Side-chain substitutions in a minibinder against a CcdB family protein

The target is a CcdB family protein from Alteromonadaceae.

Target sequence: MNFTQFSLCEAYEQRLVILTNTLFNDVESILVAPIQIQAERILIKGLQIPLIINDTNCYVDLLDIATISKKNIKPVACSDLSEYRTAIKAGLDLLIDGF

Starting minibinder: NNNVRDLSGGELLAVAVFRDGDEQWDVKIIRDGDDIYLQIVYRLEGEEPQEPQNRKRSEARARQLADIASSYFLSQGYELIEAQ

The two are predicted to dock like this:
Amino acid sequence: MNFTQFSLCEAYEQRLVILTNTLFNDVESILVAPIQIQAERILIKGLQIPLIINDTNCYVDLLDIATISKKNIKPVACSDLSEYRTAIKAGLDLLIDGF
Amino acid sequence: NNNVRDLSGGELLAVAVFRDGDEQWDVKIIRDGDDIYLQIVYRLEGEEPQEPQNRKRSEARARQLADIASSYFLSQGYELIEAQ
């Protein structure tokens, strides 16, 4: 199964953004982060990245980053989240490098 | 998600409190039985805290994520006002 970095997918009844670079489409395990509905939550904006899906305020929760088998993902239509890549990458840098 | 779990009876292993003006973030590590949670809570001064964000982790990972969150708050201009 092929995947695209910064696309929306679904696994385990959870919406996810794919973080693994698409050039590694041969790997079986991919890095993902969950997407949650924001509701009234005040976000840790550098680590919980705000985004809008179908007019709903959501966020990518980088504090819950995980690996999953790509055989468990289901693609979601209209799924390109690449406009958020800069903010998501900045948060990933915090998780990997710190300050 | 563990956000609604009541951890008030747990053992506080660590806390760091960050403030900027009226805003406050509490970053806590809590033991509840055999489980370790990272808890992050936002509040405005004079208001009830928002629903806690709780994440079950190993103690080592909880401390690592707490350090990352703390570094982020410091980078955003929050002042550390309490630590233990």
């Amino acid at each position: 199964m092929n995947f695209t970095q910064f696309s929306l997918c679904e696994a385990y009844e959870q919406r996810l953004v794919i973080l693994t670079n698409t050039l590694f489409n041969d790997v079986e395990s991919i890095l993902v982060a969950p997407i949650q509905i924001q509701a009234e939550r005040i976000l840790i904006k550098g680590l919980q990245i705000p985004l809008i899906i179908n007019d709903t305020n959501c966020y990518v929760d980088l504090l819950d980053i995980a690996t999953i088998s790509k055989k468990n993902i289901k693609p979601v239509a209209c799924s390109d989240l690449s406009e958020y890549r800069t903010a998501i990458k900045a948060g990933l840098d915090l998780l990997i490098d710190g300050f | 998600n563990n956000n609604v779990r009541d951890l008030s009876g747990g053992e506080l292993l660590a806390v760091a409190v960050f403030r900027d003006g009226d805003e406050q973030w509490d970053v806590k590590i809590i033991r509840d039985g055999d489980d370790i949670y990272l808890q992050i809570v936002y509040r405005l001064e004079g208001e009830e805290p928002q629903e806690p964000q709780n994440r079950k982790r190993s103690e080592a990972r909880a401390r690592q994520l707490a350090d990352i969150a703390s570094s982020y708050f410091l980078s955003q201009g929050y002042e550390l006002i309490e630590a233990q």

All structures and all shifts in binding described here come from computation, and none has been checked by experiment.

The first candidate changes glutamate 59 to leucine in the binder's helix, and its predicted binding is essentially unchanged. Neither side chain keeps a steady contact with the target, so the new hydrophobic group has nothing there to bury itself against. The starting design remains the current lead.

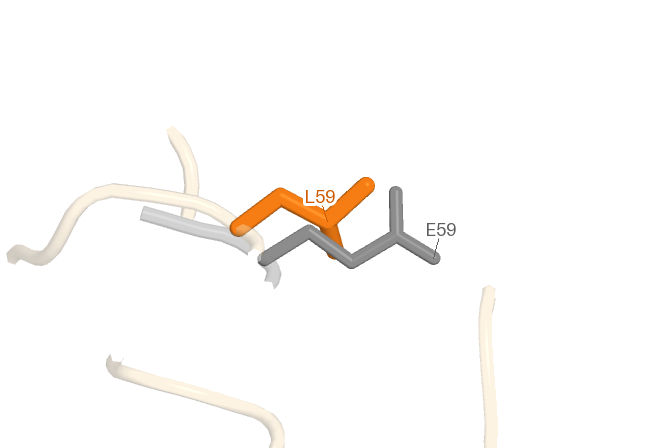
Glutamate 59 to leucine, with no target residue near enough to draw; close-ups show old side chains in gray, new ones in orange and target residues in blue. Each close-up shows one of several predicted models, with close polar atoms joined by dashes; a bond that most other predictions lack is treated as absent in the text.

Changing leucine 65 to phenylalanine, further along the helix, gives a candidate predicted to bind more weakly. The leucine only grazes the target's Leu63 and Leu95, while the ring settles against target Ile65. A new hydrophobic contact need not be a gain, and this rigid ring may fit the space less comfortably. Leu65 stays.

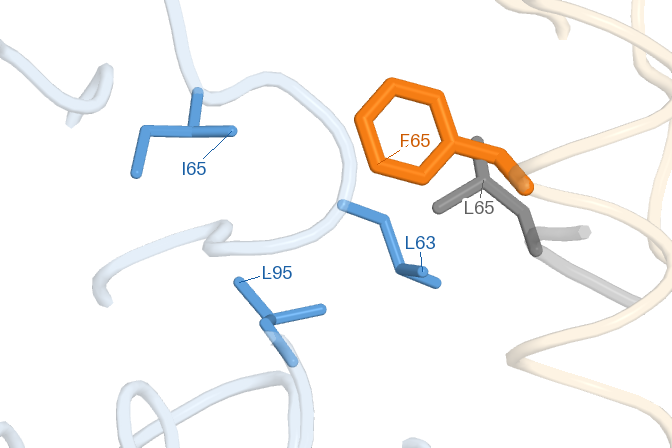
Leucine 65 to phenylalanine, with target Leu63, Ile65 and Leu95.

With isoleucine 68 changed to histidine, also in the helix, the design comes out far behind in the prediction. Ile68 rests on the target's Leu47 and Leu95, whereas the histidine candidate cannot be placed reliably on the target. A flat, polar ring is probably a poor partner for these leucines, and the lead keeps its isoleucine.

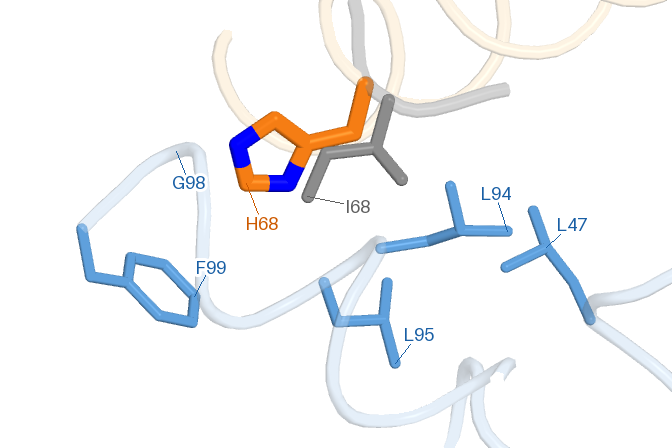
Isoleucine 68 to histidine, with target Leu47, Leu94, Leu95, Gly98 and Phe99.

The next candidate combines tyrosine 42 to phenylalanine in the third strand, glutamine 50 to tyrosine in a loop, and arginine 61 to glutamine in the helix. It is predicted to bind far more weakly and is set aside. In the lead, Tyr42 and Gln50 both lie against target Ile42, Gln50 hydrogen bonds to the backbone of target Glu40 and Ile42, and Arg61 just brushes target Ile65. The candidate has no dependable bound structure, and no single substitution can be blamed.

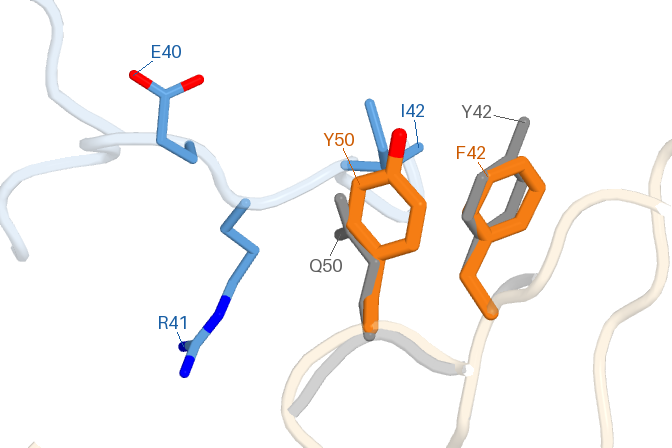
Glutamine 50 to tyrosine and tyrosine 42 to phenylalanine, overlaid on the lead's pose beside target Glu40, Arg41 and Ile42.

Arginine 57 to isoleucine, in the loop before the helix, leaves the prediction about level. The arginine forms a salt bridge with target Asp64 and a hydrogen bond to the backbone of target Leu63, and the isoleucine keeps no steady contact. Polar interactions compete with water, which may explain why losing these costs so little. The lead is unchanged.

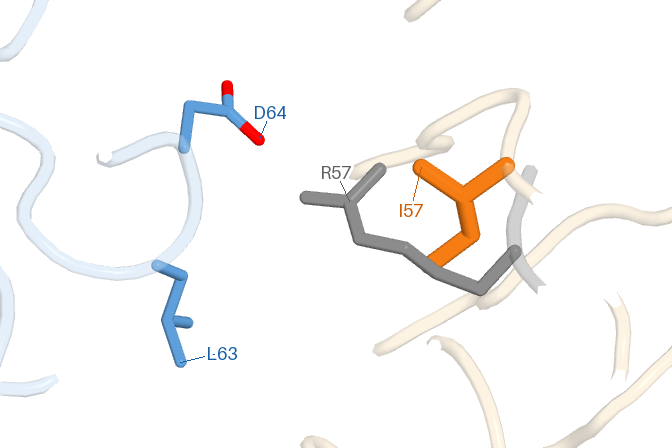
Arginine 57 to isoleucine, with target Leu63 and Asp64.

A candidate changing tyrosine 72 to leucine in the helix is predicted to bind more tightly. The tyrosine spans the target's Ile44, Gly46, Leu94 and Phe99 and hydrogen bonds to the Gly46 backbone. Leucine fits against Gly46, Leu47 and Leu94. Meanwhile, the binder's Ser71 and Ser75 leave target Phe99, and its Gln76 gains a hydrogen bond to the backbone of target Lys45. The smaller side chain may let the helix seat better. This candidate becomes the current lead.

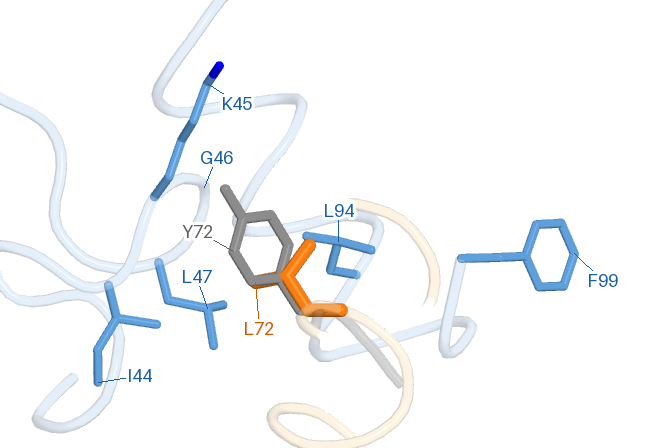
Tyrosine 72 to leucine, with target Ile44, Lys45, Gly46, Leu47, Leu94 and Phe99.

Isoleucine 68 to glutamine comes out behind the new lead in the prediction. Glutamine still touches target Leu95 and adds a hydrogen bond to its backbone. The binder's Ser71 returns to target Phe99, but its Leu72 loses target Leu94. The extra hydrogen bond apparently does not repay placing a polar amide among leucines, so Ile68 is retained.

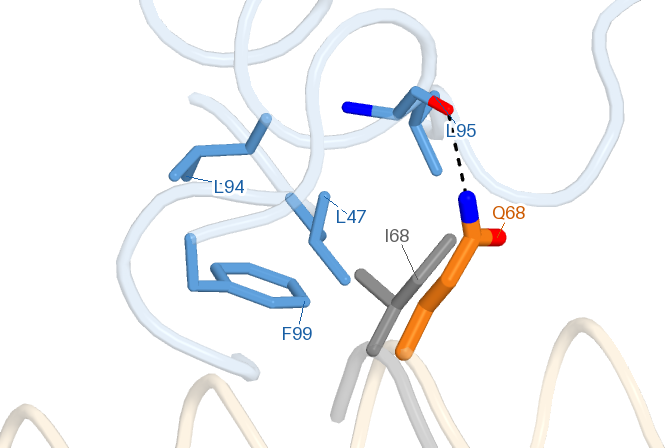
Isoleucine 68 to glutamine, with target Leu47, Leu94, Leu95 and Phe99.

When glutamine 50 is changed to phenylalanine, predicted binding hardly moves. The ring keeps the loop's contact with target Ile42 but cannot reproduce the hydrogen bonds to the backbone of target Glu40 and Ile42. Hydrophobic contact may offset their loss, or they may be worth little. The lead keeps Gln50.

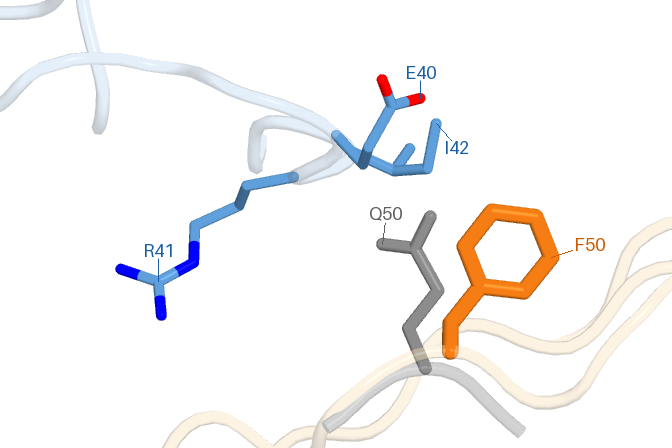
Glutamine 50 to phenylalanine, with target Glu40, Arg41 and Ile42.

Leucine 72 to isoleucine yields a candidate expected to bind more weakly. Both isomers reach the target's Leu47 and Leu94, but isoleucine misses Gly46. It branches closer to the backbone and is less favorable in helices, so shape probably matters here as well as hydrophobicity. Leu72 carries forward.

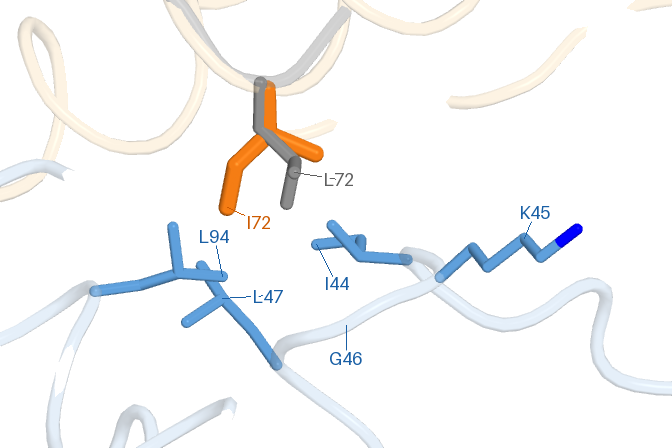
Leucine 72 to isoleucine, with target Ile44, Lys45, Gly46, Leu47 and Leu94.

Another candidate pairs isoleucine 40 to glutamate and tyrosine 42 to arginine, both in the third strand, with glutamine 76 to tyrosine in the helix. The prediction puts it far behind, and it is dropped. In the lead, Ile40 covers target Ile44, Tyr42 covers target Ile42, and Gln76 bonds to the backbone of target Lys45. No trustworthy complex emerges for the candidate. Setting charges against two isoleucines is a plausible cause, though the loss of Gln76 could contribute.

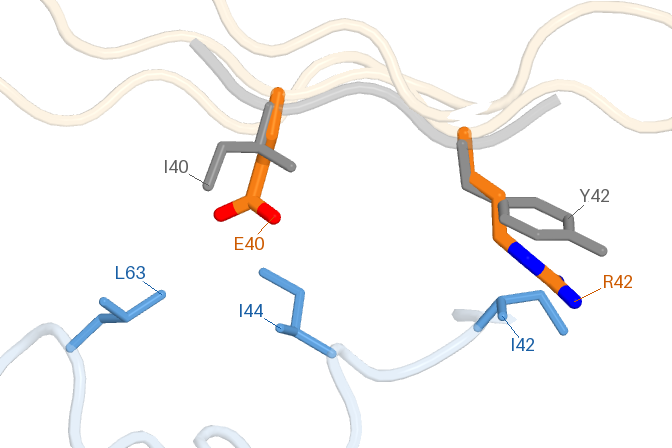
Isoleucine 40 to glutamate and tyrosine 42 to arginine, overlaid on the lead's pose beside target Ile42, Ile44 and Leu63.

Asparagine 2 to proline near the amino terminus, arginine 57 to lysine in the loop, and alanine 69 to leucine in the helix together come out ahead in the prediction. Position 2 has no steady target contact either way. Lys57 preserves the salt bridge to target Asp64 and the hydrogen bond to target Leu63. Leu69 reaches target Ile44, which the short alanine does not. That added packing is the likeliest explanation, but the substitutions are not tested separately. All three enter the current lead.

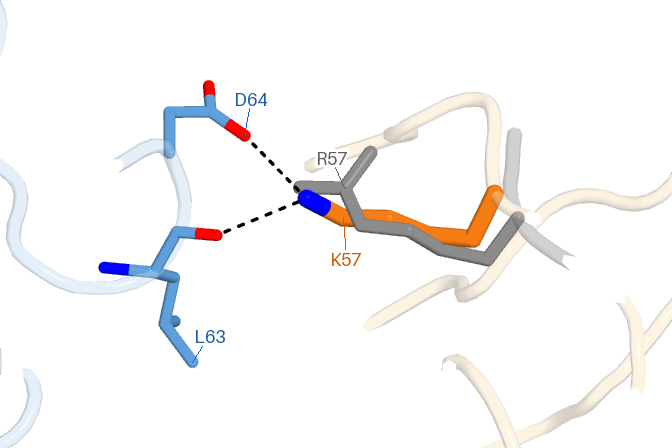
Arginine 57 to lysine, with target Leu63 and Asp64.

Predicted binding weakens for the candidate that changes isoleucine 68 to methionine. In the current lead, isoleucine contacts target Leu95, and methionine extends to target Leu47 as well, so the contacts alone do not explain the result. Holding a long, flexible side chain still may cost more than the extra reach earns. Ile68 remains.

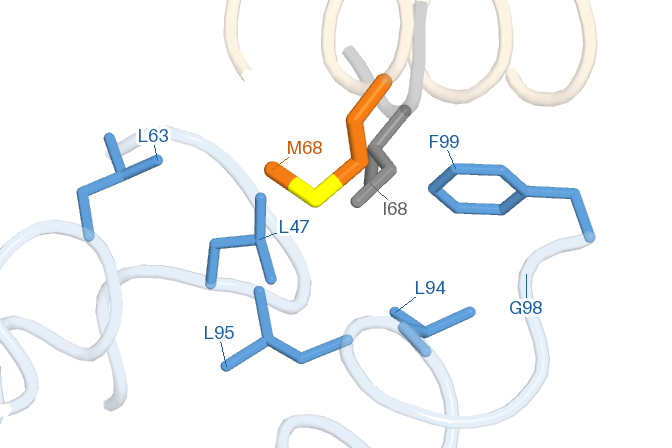
Isoleucine 68 to methionine, with target Leu47, Leu63, Leu94, Leu95, Gly98 and Phe99.

Glutamine 53 to tyrosine, in the fourth strand, is predicted to bind more tightly. The glutamine leans on target Arg41 and hydrogen bonds to target Gln48. Tyrosine switches partners, hydrogen bonding to target Asp61 and lying against both Asp61 and Leu63, while the binder's Arg55 gives up its contact with Leu63. A ring tipped with a hydroxyl seems well suited to a spot where a hydrophobic residue adjoins an acidic one. Tyr53 joins the current lead.

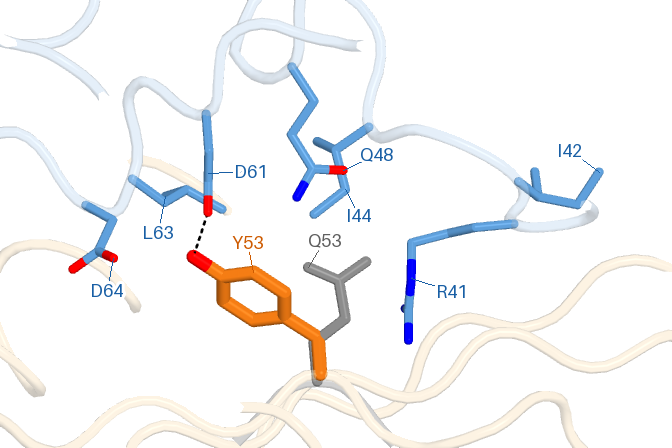
Glutamine 53 to tyrosine, with target Arg41, Ile42, Ile44, Gln48, Asp61, Leu63 and Asp64.

For phenylalanine 73 to tryptophan, in the helix, the prediction shows no clear difference. Each ring rests on target Ile44, and the larger one finds no additional partner. There appears to be room for the bulk but no reward for it, so the lead keeps Phe73.

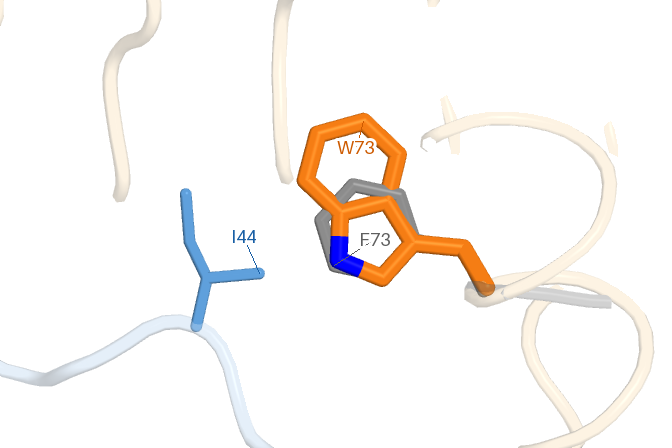
Phenylalanine 73 to tryptophan, with target Ile44.

A candidate changing glutamine 50 to tryptophan runs about even with the lead in the prediction. Glutamine now touches the target's Arg41 and Ile42 and bonds to the Ile42 backbone. Tryptophan stays against Ile42 but bonds to the backbone of target Glu40, and the backbone of the binder's Pro52 gains a hydrogen bond to target Arg41. As with phenylalanine, the exchange seems to balance out, and Gln50 stays.

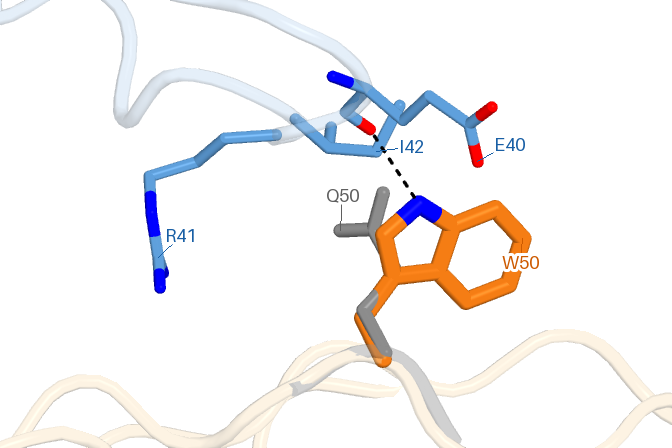
Glutamine 50 to tryptophan, with target Glu40, Arg41 and Ile42.

Combining glutamine 50 to glutamate, isoleucine 68 to phenylalanine and phenylalanine 73 to isoleucine leaves the design far behind in the prediction. The original residues meet the target at Arg41 and Ile42, at Leu95, and at Ile44, respectively, while the candidate's placement is too uncertain to read. Position 68 is a suspect given its earlier sensitivity, but the effects cannot be separated. None of these substitutions is kept.

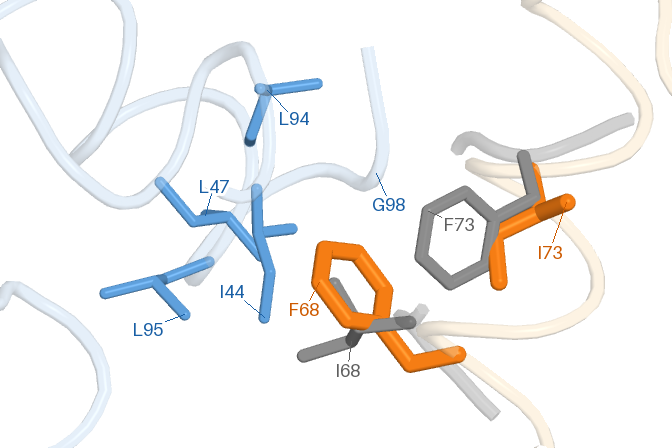
Isoleucine 68 to phenylalanine and phenylalanine 73 to isoleucine, with target Ile44, Leu47, Leu94, Leu95 and Gly98.

Serine 8 to proline, in a loop near the amino terminus, makes little difference to predicted binding. Neither residue holds a contact with the target, and any stiffening of the loop brings no evident benefit. The lead retains Ser8.

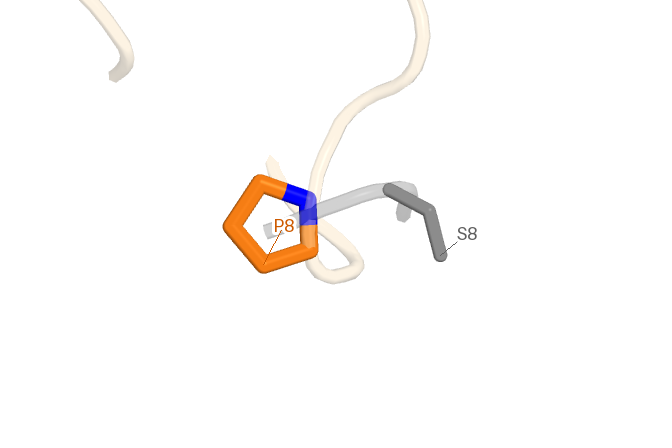
Serine 8 to proline, with no target residue near enough to draw.

With leucine 69 changed to lysine, the candidate is predicted to bind much more weakly. Leu69 nestles against the target's Ile44 and Leu63, and with lysine the modelling finds no convincing bound arrangement. Burying a charge between these hydrophobic side chains is probably costly. Leu69 is kept.

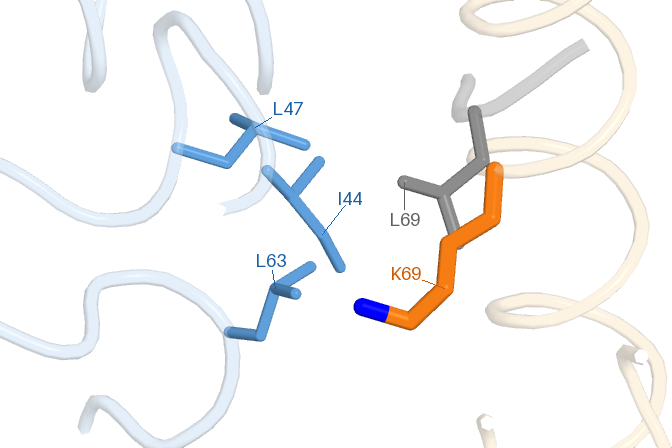
Leucine 69 to lysine, with target Ile44, Leu47 and Leu63.

The best design overall is the current lead, which carries Pro2, Tyr53, Lys57, Leu69 and Leu72. It comes out far ahead of the starting design in the prediction, and its interface is modelled with confidence.

Final minibinder: NPNVRDLSGGELLAVAVFRDGDEQWDVKIIRDGDDIYLQIVYRLEGEEPQEPYNRKKSEARARQLADILSSLFLSQGYELIEAQ

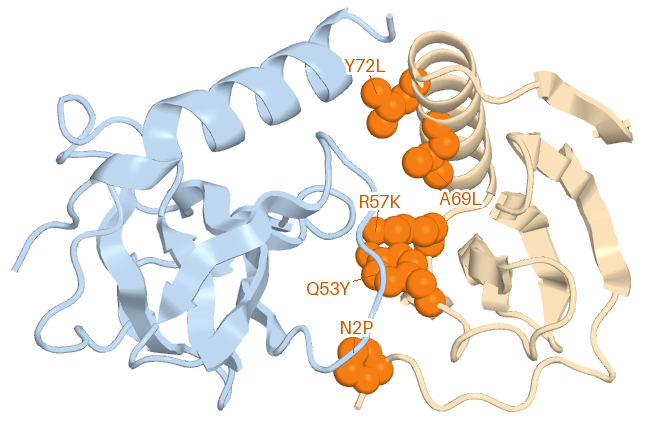
The final complex, with the target in pale blue, the binder in pale orange and the side chains that differ from the start as orange spheres.

Against this target, the predictions favor well-fitted hydrophobic side chains at the center of the interface. The binder's Trp25, Ile40, Tyr42, Leu69 and Phe73 enclose the target's stretch from Ile42 to Ile44, while its Ile68 meets target Leu95 and its Leu72 meets target Leu47 and Leu94. Shape appears to count: isoleucine is preferred at 68 and leucine at 72, whereas 73 accepts either phenylalanine or tryptophan.

Around that center, the predictions favor tyrosine at binder position 53, where it serves both target Asp61 and Leu63. The binder's Arg55 pairs with target Asp61 and Asp64, its Glu51 with target Arg41, and its Gln76 with the backbone of target Lys45, though none is tested alone. Positions 50 and 57 tolerate losing their hydrogen bonds, and the substitutions tried at 8 and 59 offer no gain. The choices to avoid, on these predictions, are polar or flexible replacements at 68, a charge at 69, phenylalanine at 65, tyrosine or isoleucine at 72 and, less certainly, charges at 40 and 42.